Substitutions in a nanobody designed against a bacterial carboxypeptidase regulatory-like domain-containing protein

Target sequence, possibly a single domain of the protein: MLVNTLRLFTLSATLFAALITSCAPKDAPVYRFKIKVVAINEDGEPIALQNATVRATAPVVNAIPDFEGRSGVDGIVRDADGNDIFQYGLPAVLQITAQKGGNPPVVFGCSYLKLVPDSTATVEIVVQPYVEGVSGC

Starting nanobody sequence: EVQLVESGGGLVQPGGSLRLSCAASGFTISSYHMSWVRQAPGKGLEWIGRIRTDGSTKYNPSLQSLVTISRDNSKNTLYLQMNSLRAEDTATYYCARINLEENYFDYWGQGTTVTVSS

A model of the two together, with the target as the first chain:
Amino acid sequence: MLVNTLRLFTLSATLFAALITSCAPKDAPVYRFKIKVVAINEDGEPIALQNATVRATAPVVNAIPDFEGRSGVDGIVRDADGNDIFQYGLPAVLQITAQKGGNPPVVFGCSYLKLVPDSTATVEIVVQPYVEGVSGC
Amino acid sequence: EVQLVESGGGLVQPGGSLRLSCAASGFTISSYHMSWVRQAPGKGLEWIGRIRTDGSTKYNPSLQSLVTISRDNSKNTLYLQMNSLRAEDTATYYCARINLEENYFDYWGQGTTVTVSS
Repeated sequence: MLVNTLRLFTLSATLFAALITSCAPKDAPVYRFKIKVVAINEDGEPIALQNATVRATAPVVNAIPDFEGRSGVDGIVRDADGNDIFQYGLPAVLQITAQKGGNPPVVFGCSYLKLVPDSTATVEIVVQPYVEGVSGC
Repeated sequence: EVQLVESGGGLVQPGGSLRLSCAASGFTISSYHMSWVRQAPGKGLEWIGRIRTDGSTKYNPSLQSLVTISRDNSKNTLYLQMNSLRAEDTATYYCARINLEENYFDYWGQGTTVTVSS
């Protein structure tokens, strides 16, 4: 009785460990991204645009969670802790919008960013004057 | 409401000249730096030049012998004179206003199309 109970317990523990190990994805990919916002100056050159509102969304299947941030003085979007690199756990093509100047905005830009496994995808969003009915993705 | 309306585009033969107009409303044109930009089909924006509030101009070095920017403050209108037009000058032309505080394009019009073809 004790020998059979120990053998069954050992087999159950071994199978449980093996199932956990074999079902868990080793090296699950991480998807990172970084965003910079620029506008165009009087000489036709890109310049960093601070205080732009930036939103990143994914297709409905992959949209968890939506992202919203603001650009800093260098045009780079950071979170409250000062991080400028963001992560998703799933593959996605993000729709990224940047805007400034209220509602409706004065300037607007849109780009798409394909996330790359175990890498940092980067995008520079160029904003241009907003035109109602024309501006968009 | 700030509004910019470009006009004067059309079909011209190579070697020809054309003057584009940009009528401004909702602001005084002489109080802002103003720019001209263009976009050829399938290409990115190309900066042509700008005129500052003091009337000083600066041009894209590749275009400066062919273009002149001016304004008529009494008509609140910006102009682009183009000479010796070539097929590569085929584009939609936009006038743009520069934000006074942060020095970026904050408004432009819907553009006027210039086609240079024989």

The site comprised a target loop bearing the acidic E42 and D43, together with strand residues including A39, I40, K100, V106, V107 and P129. The nanobody met the loop mainly through CDR1, CDR2 and framework W47, and the strands through CDR3 and framework W108. Residues were numbered sequentially along each chain, not by an antibody scheme.

All structures and binding outcomes described here were computed by a predictive model, not measured. Each mutant was made from the best nanobody so far, termed the working design.

Substituting D to E at position 106, in CDR3, gave a mutant predicted to outperform the starting design. Either acid only grazed target V106, V107 and P129, but the neighbouring binder residue F105 gained packing against target N41. The longer side chain may have helped indirectly, by letting CDR3 settle differently. This mutant became the working design.

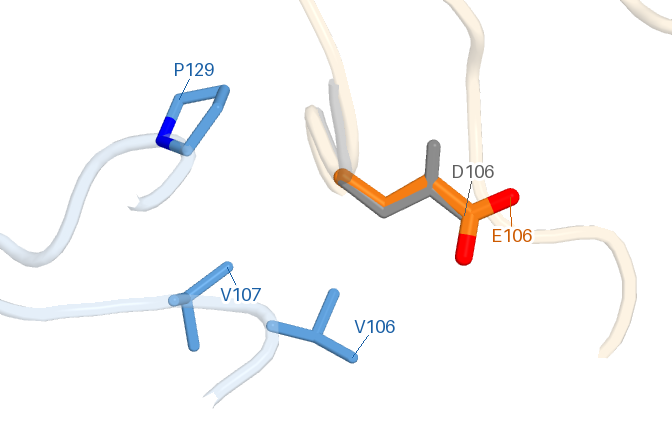
D to E at position 106 beside target V106, V107 and P129, with the old side chain in gray, the new one in orange and target residues in blue. In every panel, a dashed line is a polar contact in that particular model; the text goes by what most predictions agree on, which may be fewer bonds.

R to L at position 50 with R to G at position 52 made predicted binding far inferior to that of the working design. Both CDR2 arginines had packed against target E42 and formed salt bridges with it, and R50 had also paired with target D43. The mutant could not be placed reliably, plausibly because the acidic loop had lost much of its countercharge.

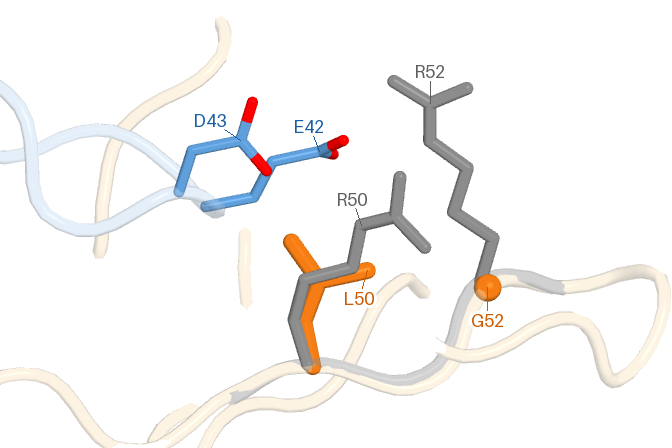
R to L at position 50 and R to G at position 52, overlaid on the earlier pose with target E42 and D43.

After R to N at position 50 and Y to M at position 104, modelled binding deteriorated sharply. The pair removed the charge facing target E42 and D43 and the CDR3 ring that had rested on target A39, L49 and V107. No dependable complex emerged, and the two effects could not be separated.

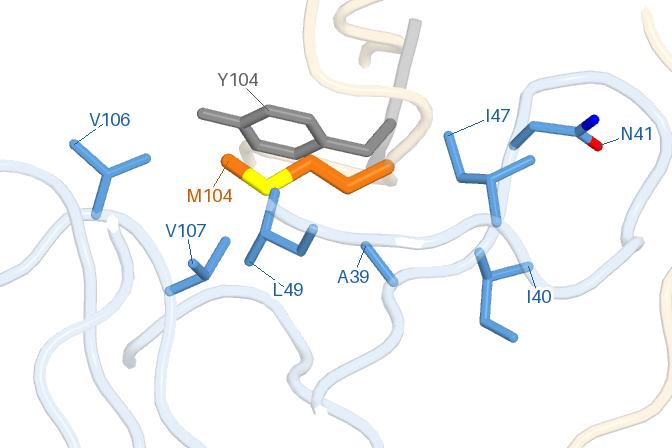
Y to M at position 104, overlaid on the earlier pose near target A39, L49 and V107.

With S to R at position 35, the working design remained by far the better predicted binder. This small CDR1 serine had hydrogen-bonded to the backbone of target E42. The mutant's placement was uncertain, suggesting that arginine lacked room here even though its charge complemented the loop.

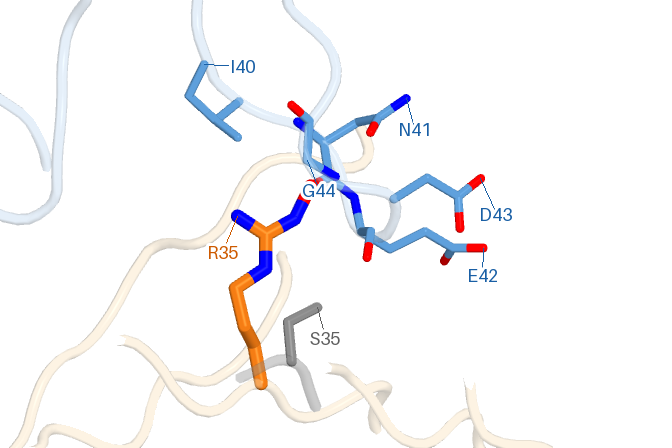
S to R at position 35, with target residues I40 through G44.

R to H at position 52 with F to A at position 105 was expected to make a far poorer binder. Binder R52 had paired with target E42, while F105 had made a backbone-to-backbone hydrogen bond with target I40 and lain against I40, N41 and P129. No convincing pose was found. Alanine can still bond through its backbone, so lost packing, lost charge or both seemed likelier causes.

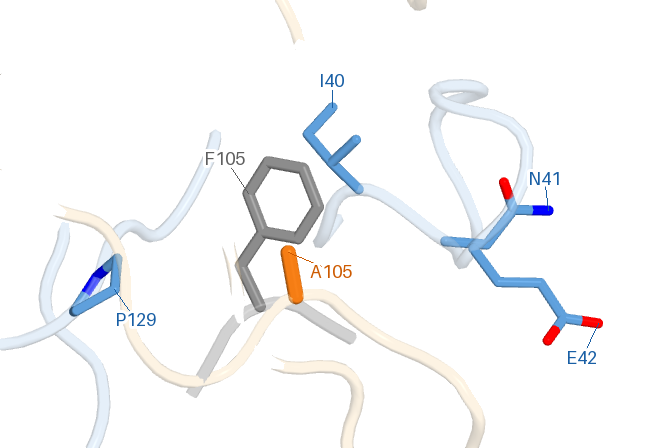
F to A at position 105, with target I40, N41, E42 and P129.

Predicted binding declined after R to H at position 50 alone. Histidine still touched target E42 and hydrogen-bonded to D43, but the arginine's salt bridges disappeared, as did the packing of binder K58 against target D43. A shorter, mostly neutral side chain apparently replaced arginine only in part.

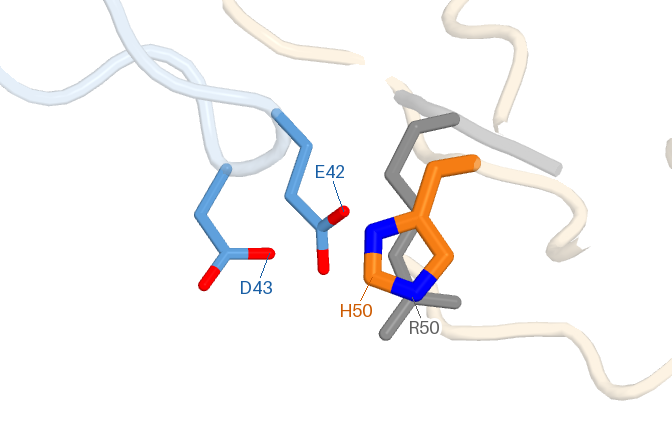
R to H at position 50, with target E42 and D43.

When N to R at position 103 was combined with Y to W at position 104, the working design was predicted to bind much better than the mutant. Arginine formed a salt bridge with target E42, where asparagine had simply packed. Tryptophan kept the tyrosine's contacts and also reached target I47, K100 and V106. These richer contacts did not explain the loss.

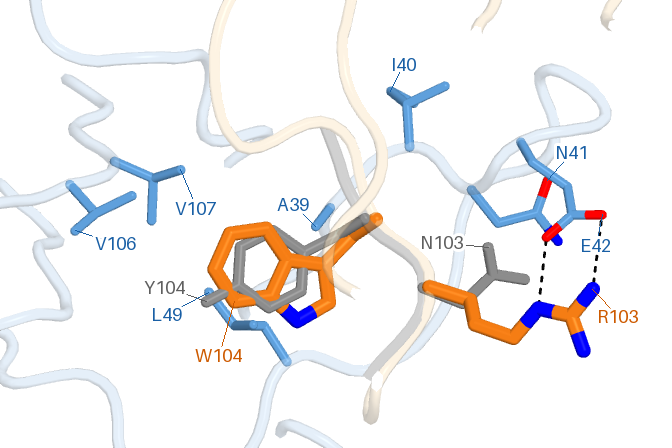
N to R at position 103 and Y to W at position 104, near target A39, E42, L49, V106 and V107.

On its own, R to G at position 52 left the nanobody inferior in computed binding. Glycine made no lasting contact with the target, whereas arginine had lain against target E42 and paired with its charge. Binder R50 therefore seemed insufficient to satisfy the loop fully, although added backbone flexibility may also have mattered.

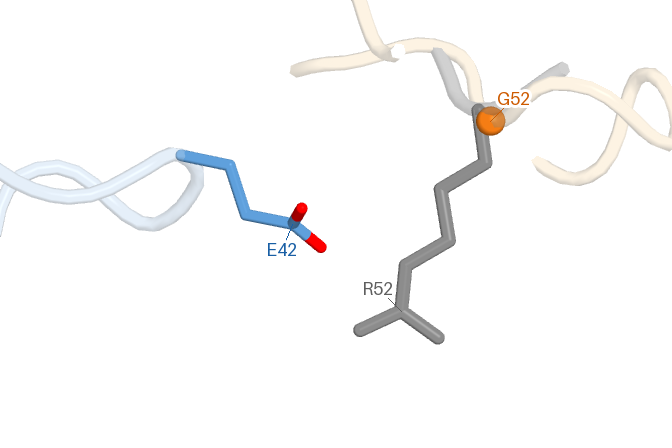
R to G at position 52, with target E42.

Modelled binding fell steeply after Y to R at position 104 and Y to M at position 107, and no reliable pose remained. Binder Y104 had covered target A39, L49 and V107, while Y107 had only brushed target V106 and P129. Placing a charge on the nonpolar patch was a plausible cause, but was not tested alone.

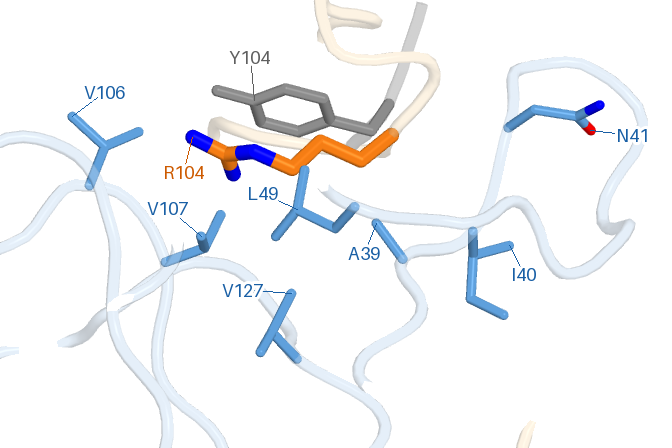
Y to R at position 104, overlaid on the earlier pose near target A39, L49, V106 and V107.

Against a mutant carrying R to E at position 52 and Y to A at position 104, the working design kept a wide predicted lead. The first substitution put an acid where arginine had paired with target E42, and the second removed the ring from target A39, L49 and V107. Repulsion and lost nonpolar burial could each have left the complex poorly defined.

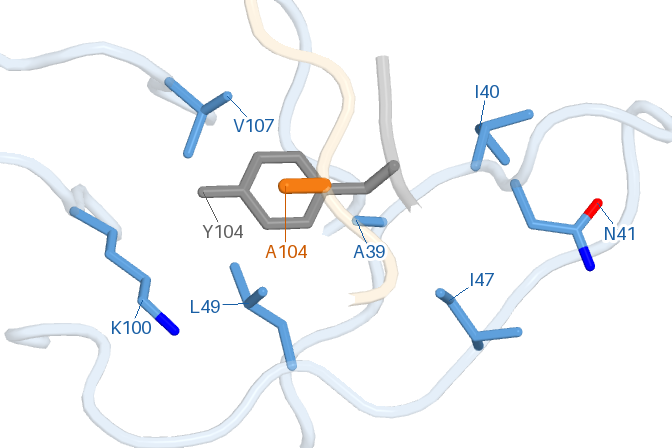
Y to A at position 104, overlaid on the earlier pose near target A39, I47, L49 and V107.

R to K at position 52 with Y to F at position 104 yielded a weaker predicted binder. Phenylalanine preserved the packing on target A39, L49 and V107. Lysine, however, hardly reached target E42, and binder R50 lost its own salt bridge to that residue. This suggested that arginine's reach and forked tip mattered beyond its charge, though a role for the tyrosine hydroxyl was not excluded.

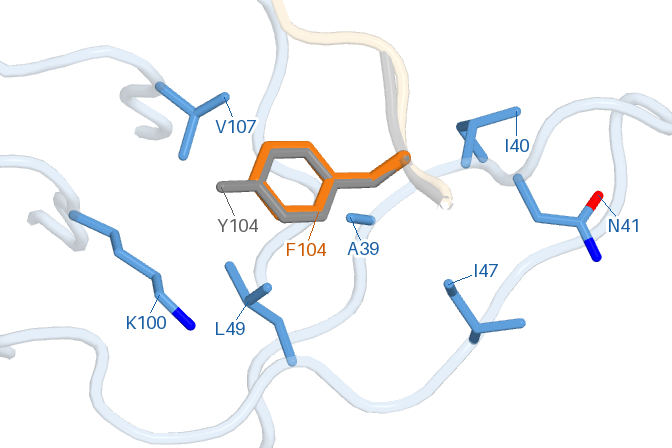
Y to F at position 104, near target A39, L49 and V107.

Computed binding worsened greatly after S to D at position 35. The serine hydroxyl, which had bonded to the backbone of target E42, gave way to a negative charge beside an acidic loop, and the mutant had no trustworthy placement. Since arginine had also fared badly, the position appeared to suit a small, neutral hydrogen-bonding group.

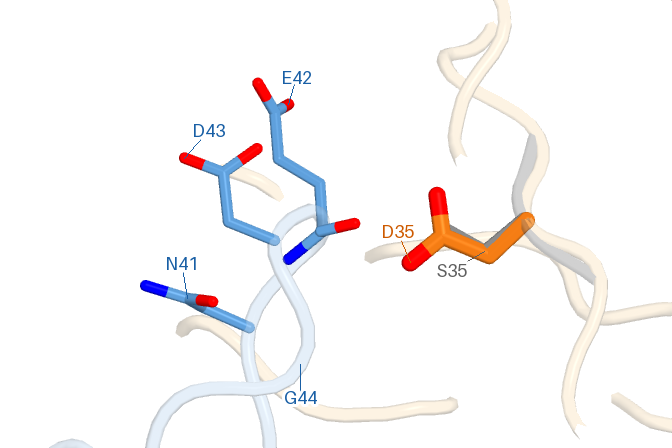
S to D at position 35, overlaid on the earlier pose with target N41 through G44.

With I to H at position 98 and E to I at position 106, the mutant trailed the working design by a large predicted margin. Binder I98 had packed against target E42, and E106 had skimmed target V106, V107 and P129. The resulting pose was too uncertain to show which substitution was responsible.

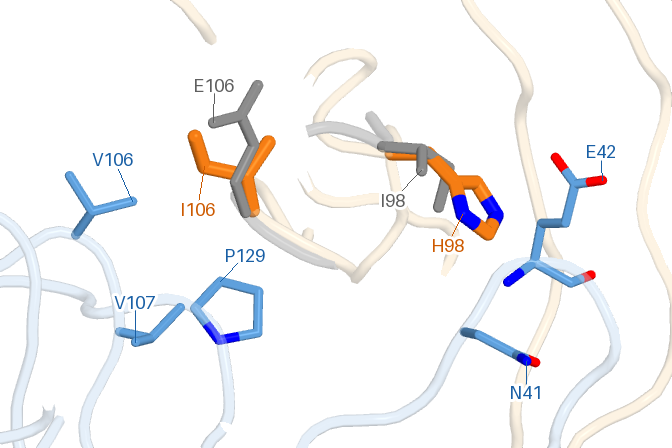
I to H at position 98 and E to I at position 106, near target E42, V106, V107 and P129.

H to N at position 33 with L to I at position 100 made the nanobody superior in predicted binding. In CDR1, histidine had scarcely met target E42, whereas asparagine hydrogen-bonded to it. Binder position 100 held no stable target contact before or after. The new bond was thus the more evident explanation, although neither substitution was isolated. Both were carried into the working design.

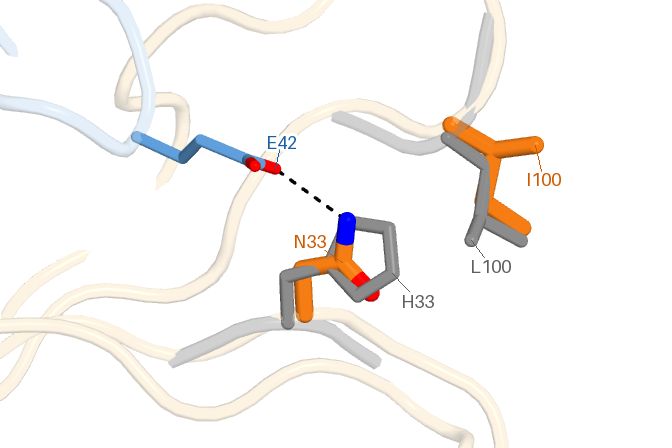
H to N at position 33 and L to I at position 100, with target E42.

Modelled binding improved after F to I at position 105. Isoleucine retained the backbone hydrogen bond with target I40 and the packing on I40 and P129, while giving up contact with target N41. The contacts offered no clear reason for the gain, though a β-branched residue may favor the extended backbone needed for such pairing. This mutant became the working design.

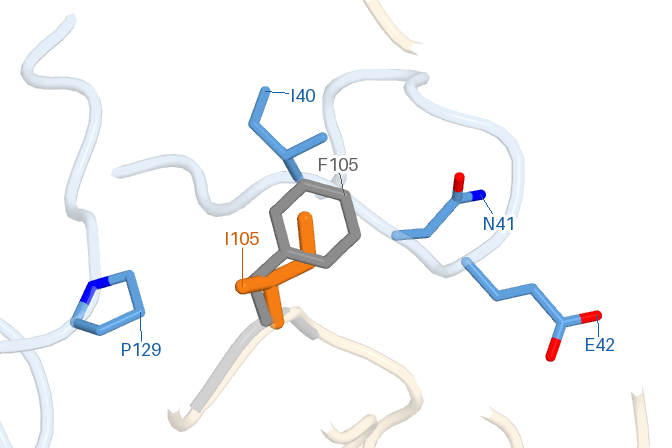
F to I at position 105, with target I40, N41, E42 and P129.

E to T at position 102 left the working design much the stronger predicted binder. The CDR3 glutamate had formed a salt bridge with target K100 and a hydrogen bond with target Q50. Threonine, short and uncharged, probably could not sustain this attachment, and no well-defined complex was obtained.

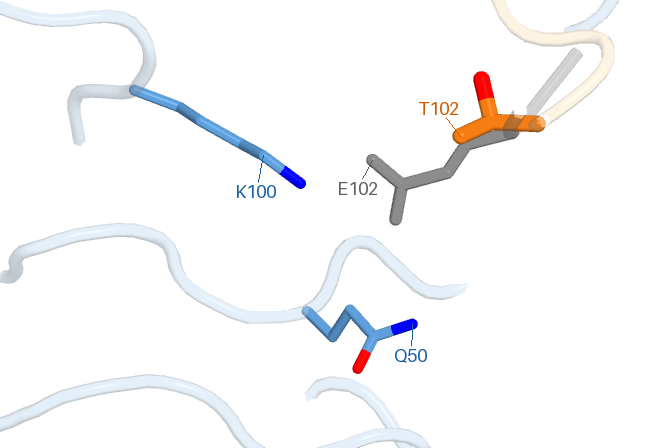
E to T at position 102, overlaid on the earlier pose with target Q50 and K100.

R to H at position 52 with K to Y at position 58 was predicted to make the nanobody far inferior. Histidine barely reached target E42, and tyrosine made no persistent contact where lysine had packed against target D43. The salt bridges from both positions were gone, consistent with a need for positive charge across CDR2.

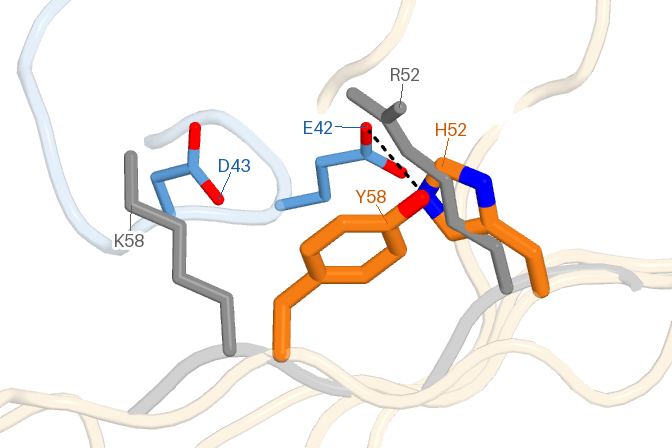
R to H at position 52 and K to Y at position 58, with target E42 and D43.

Predicted binding deteriorated severely after E to V at position 106. Valine packed against target V106, which glutamate had only grazed, but binder S35 lost its hydrogen bond to the backbone of target E42. The local packing may have come at the cost of shifting the nanobody on the loop.

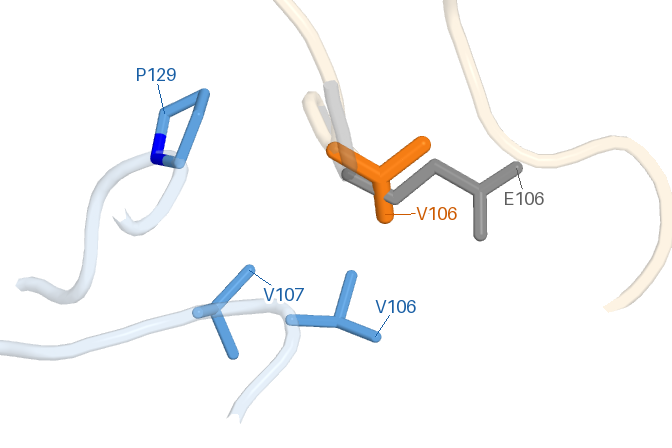
E to V at position 106, with target V106, V107 and P129.

The best design overall carried H to N at position 33, L to I at position 100, F to I at position 105 and D to E at position 106. It was predicted to bind far better than the starting nanobody, and its interface was modelled with confidence.

Final nanobody sequence: EVQLVESGGGLVQPGGSLRLSCAASGFTISSYNMSWVRQAPGKGLEWIGRIRTDGSTKYNPSLQSLVTISRDNSKNTLYLQMNSLRAEDTATYYCARINIEENYIEYWGQGTTVTVSS

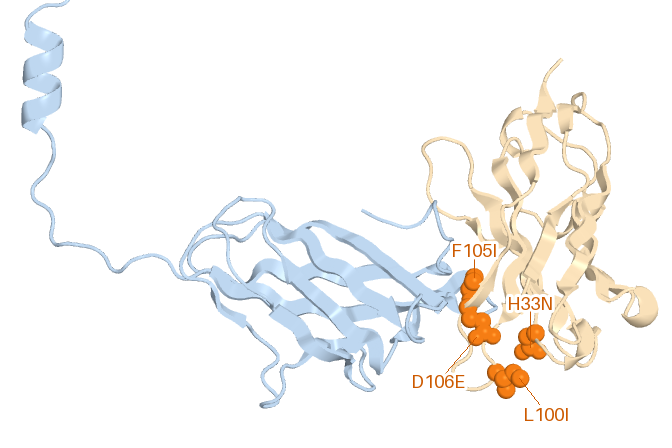
The whole final complex, with the target in pale blue, the binder in pale orange and side chains that differ from the start as orange spheres.

The predictions favored a binder that surrounded target E42 and D43 with positive charge and hydrogen bonds. Binder R50, R52 and K58 supplied the salt bridges, the compact, neutral N33 and S35 joined W47 in bonding to target E42, and binder I98 and N103 packed against it. Along the strands, they favored nonpolar packing: binder Y104 on target A39, L49 and V107, and isoleucine over phenylalanine at binder position 105, against target I40 and P129. Binder Y107 and W108 extended this surface. Glutamate was preferred at binder position 102, facing target K100 and Q50, and at position 106, despite little direct contact there.

The predictions disfavored removing either CDR2 arginine, placing a charged residue at position 35, shortening and neutralizing position 102, or making position 106 hydrophobic. Every mutant lacking binder Y104 also fared worse, though each carried a second substitution. Added contacts alone were no assurance of better predicted binding.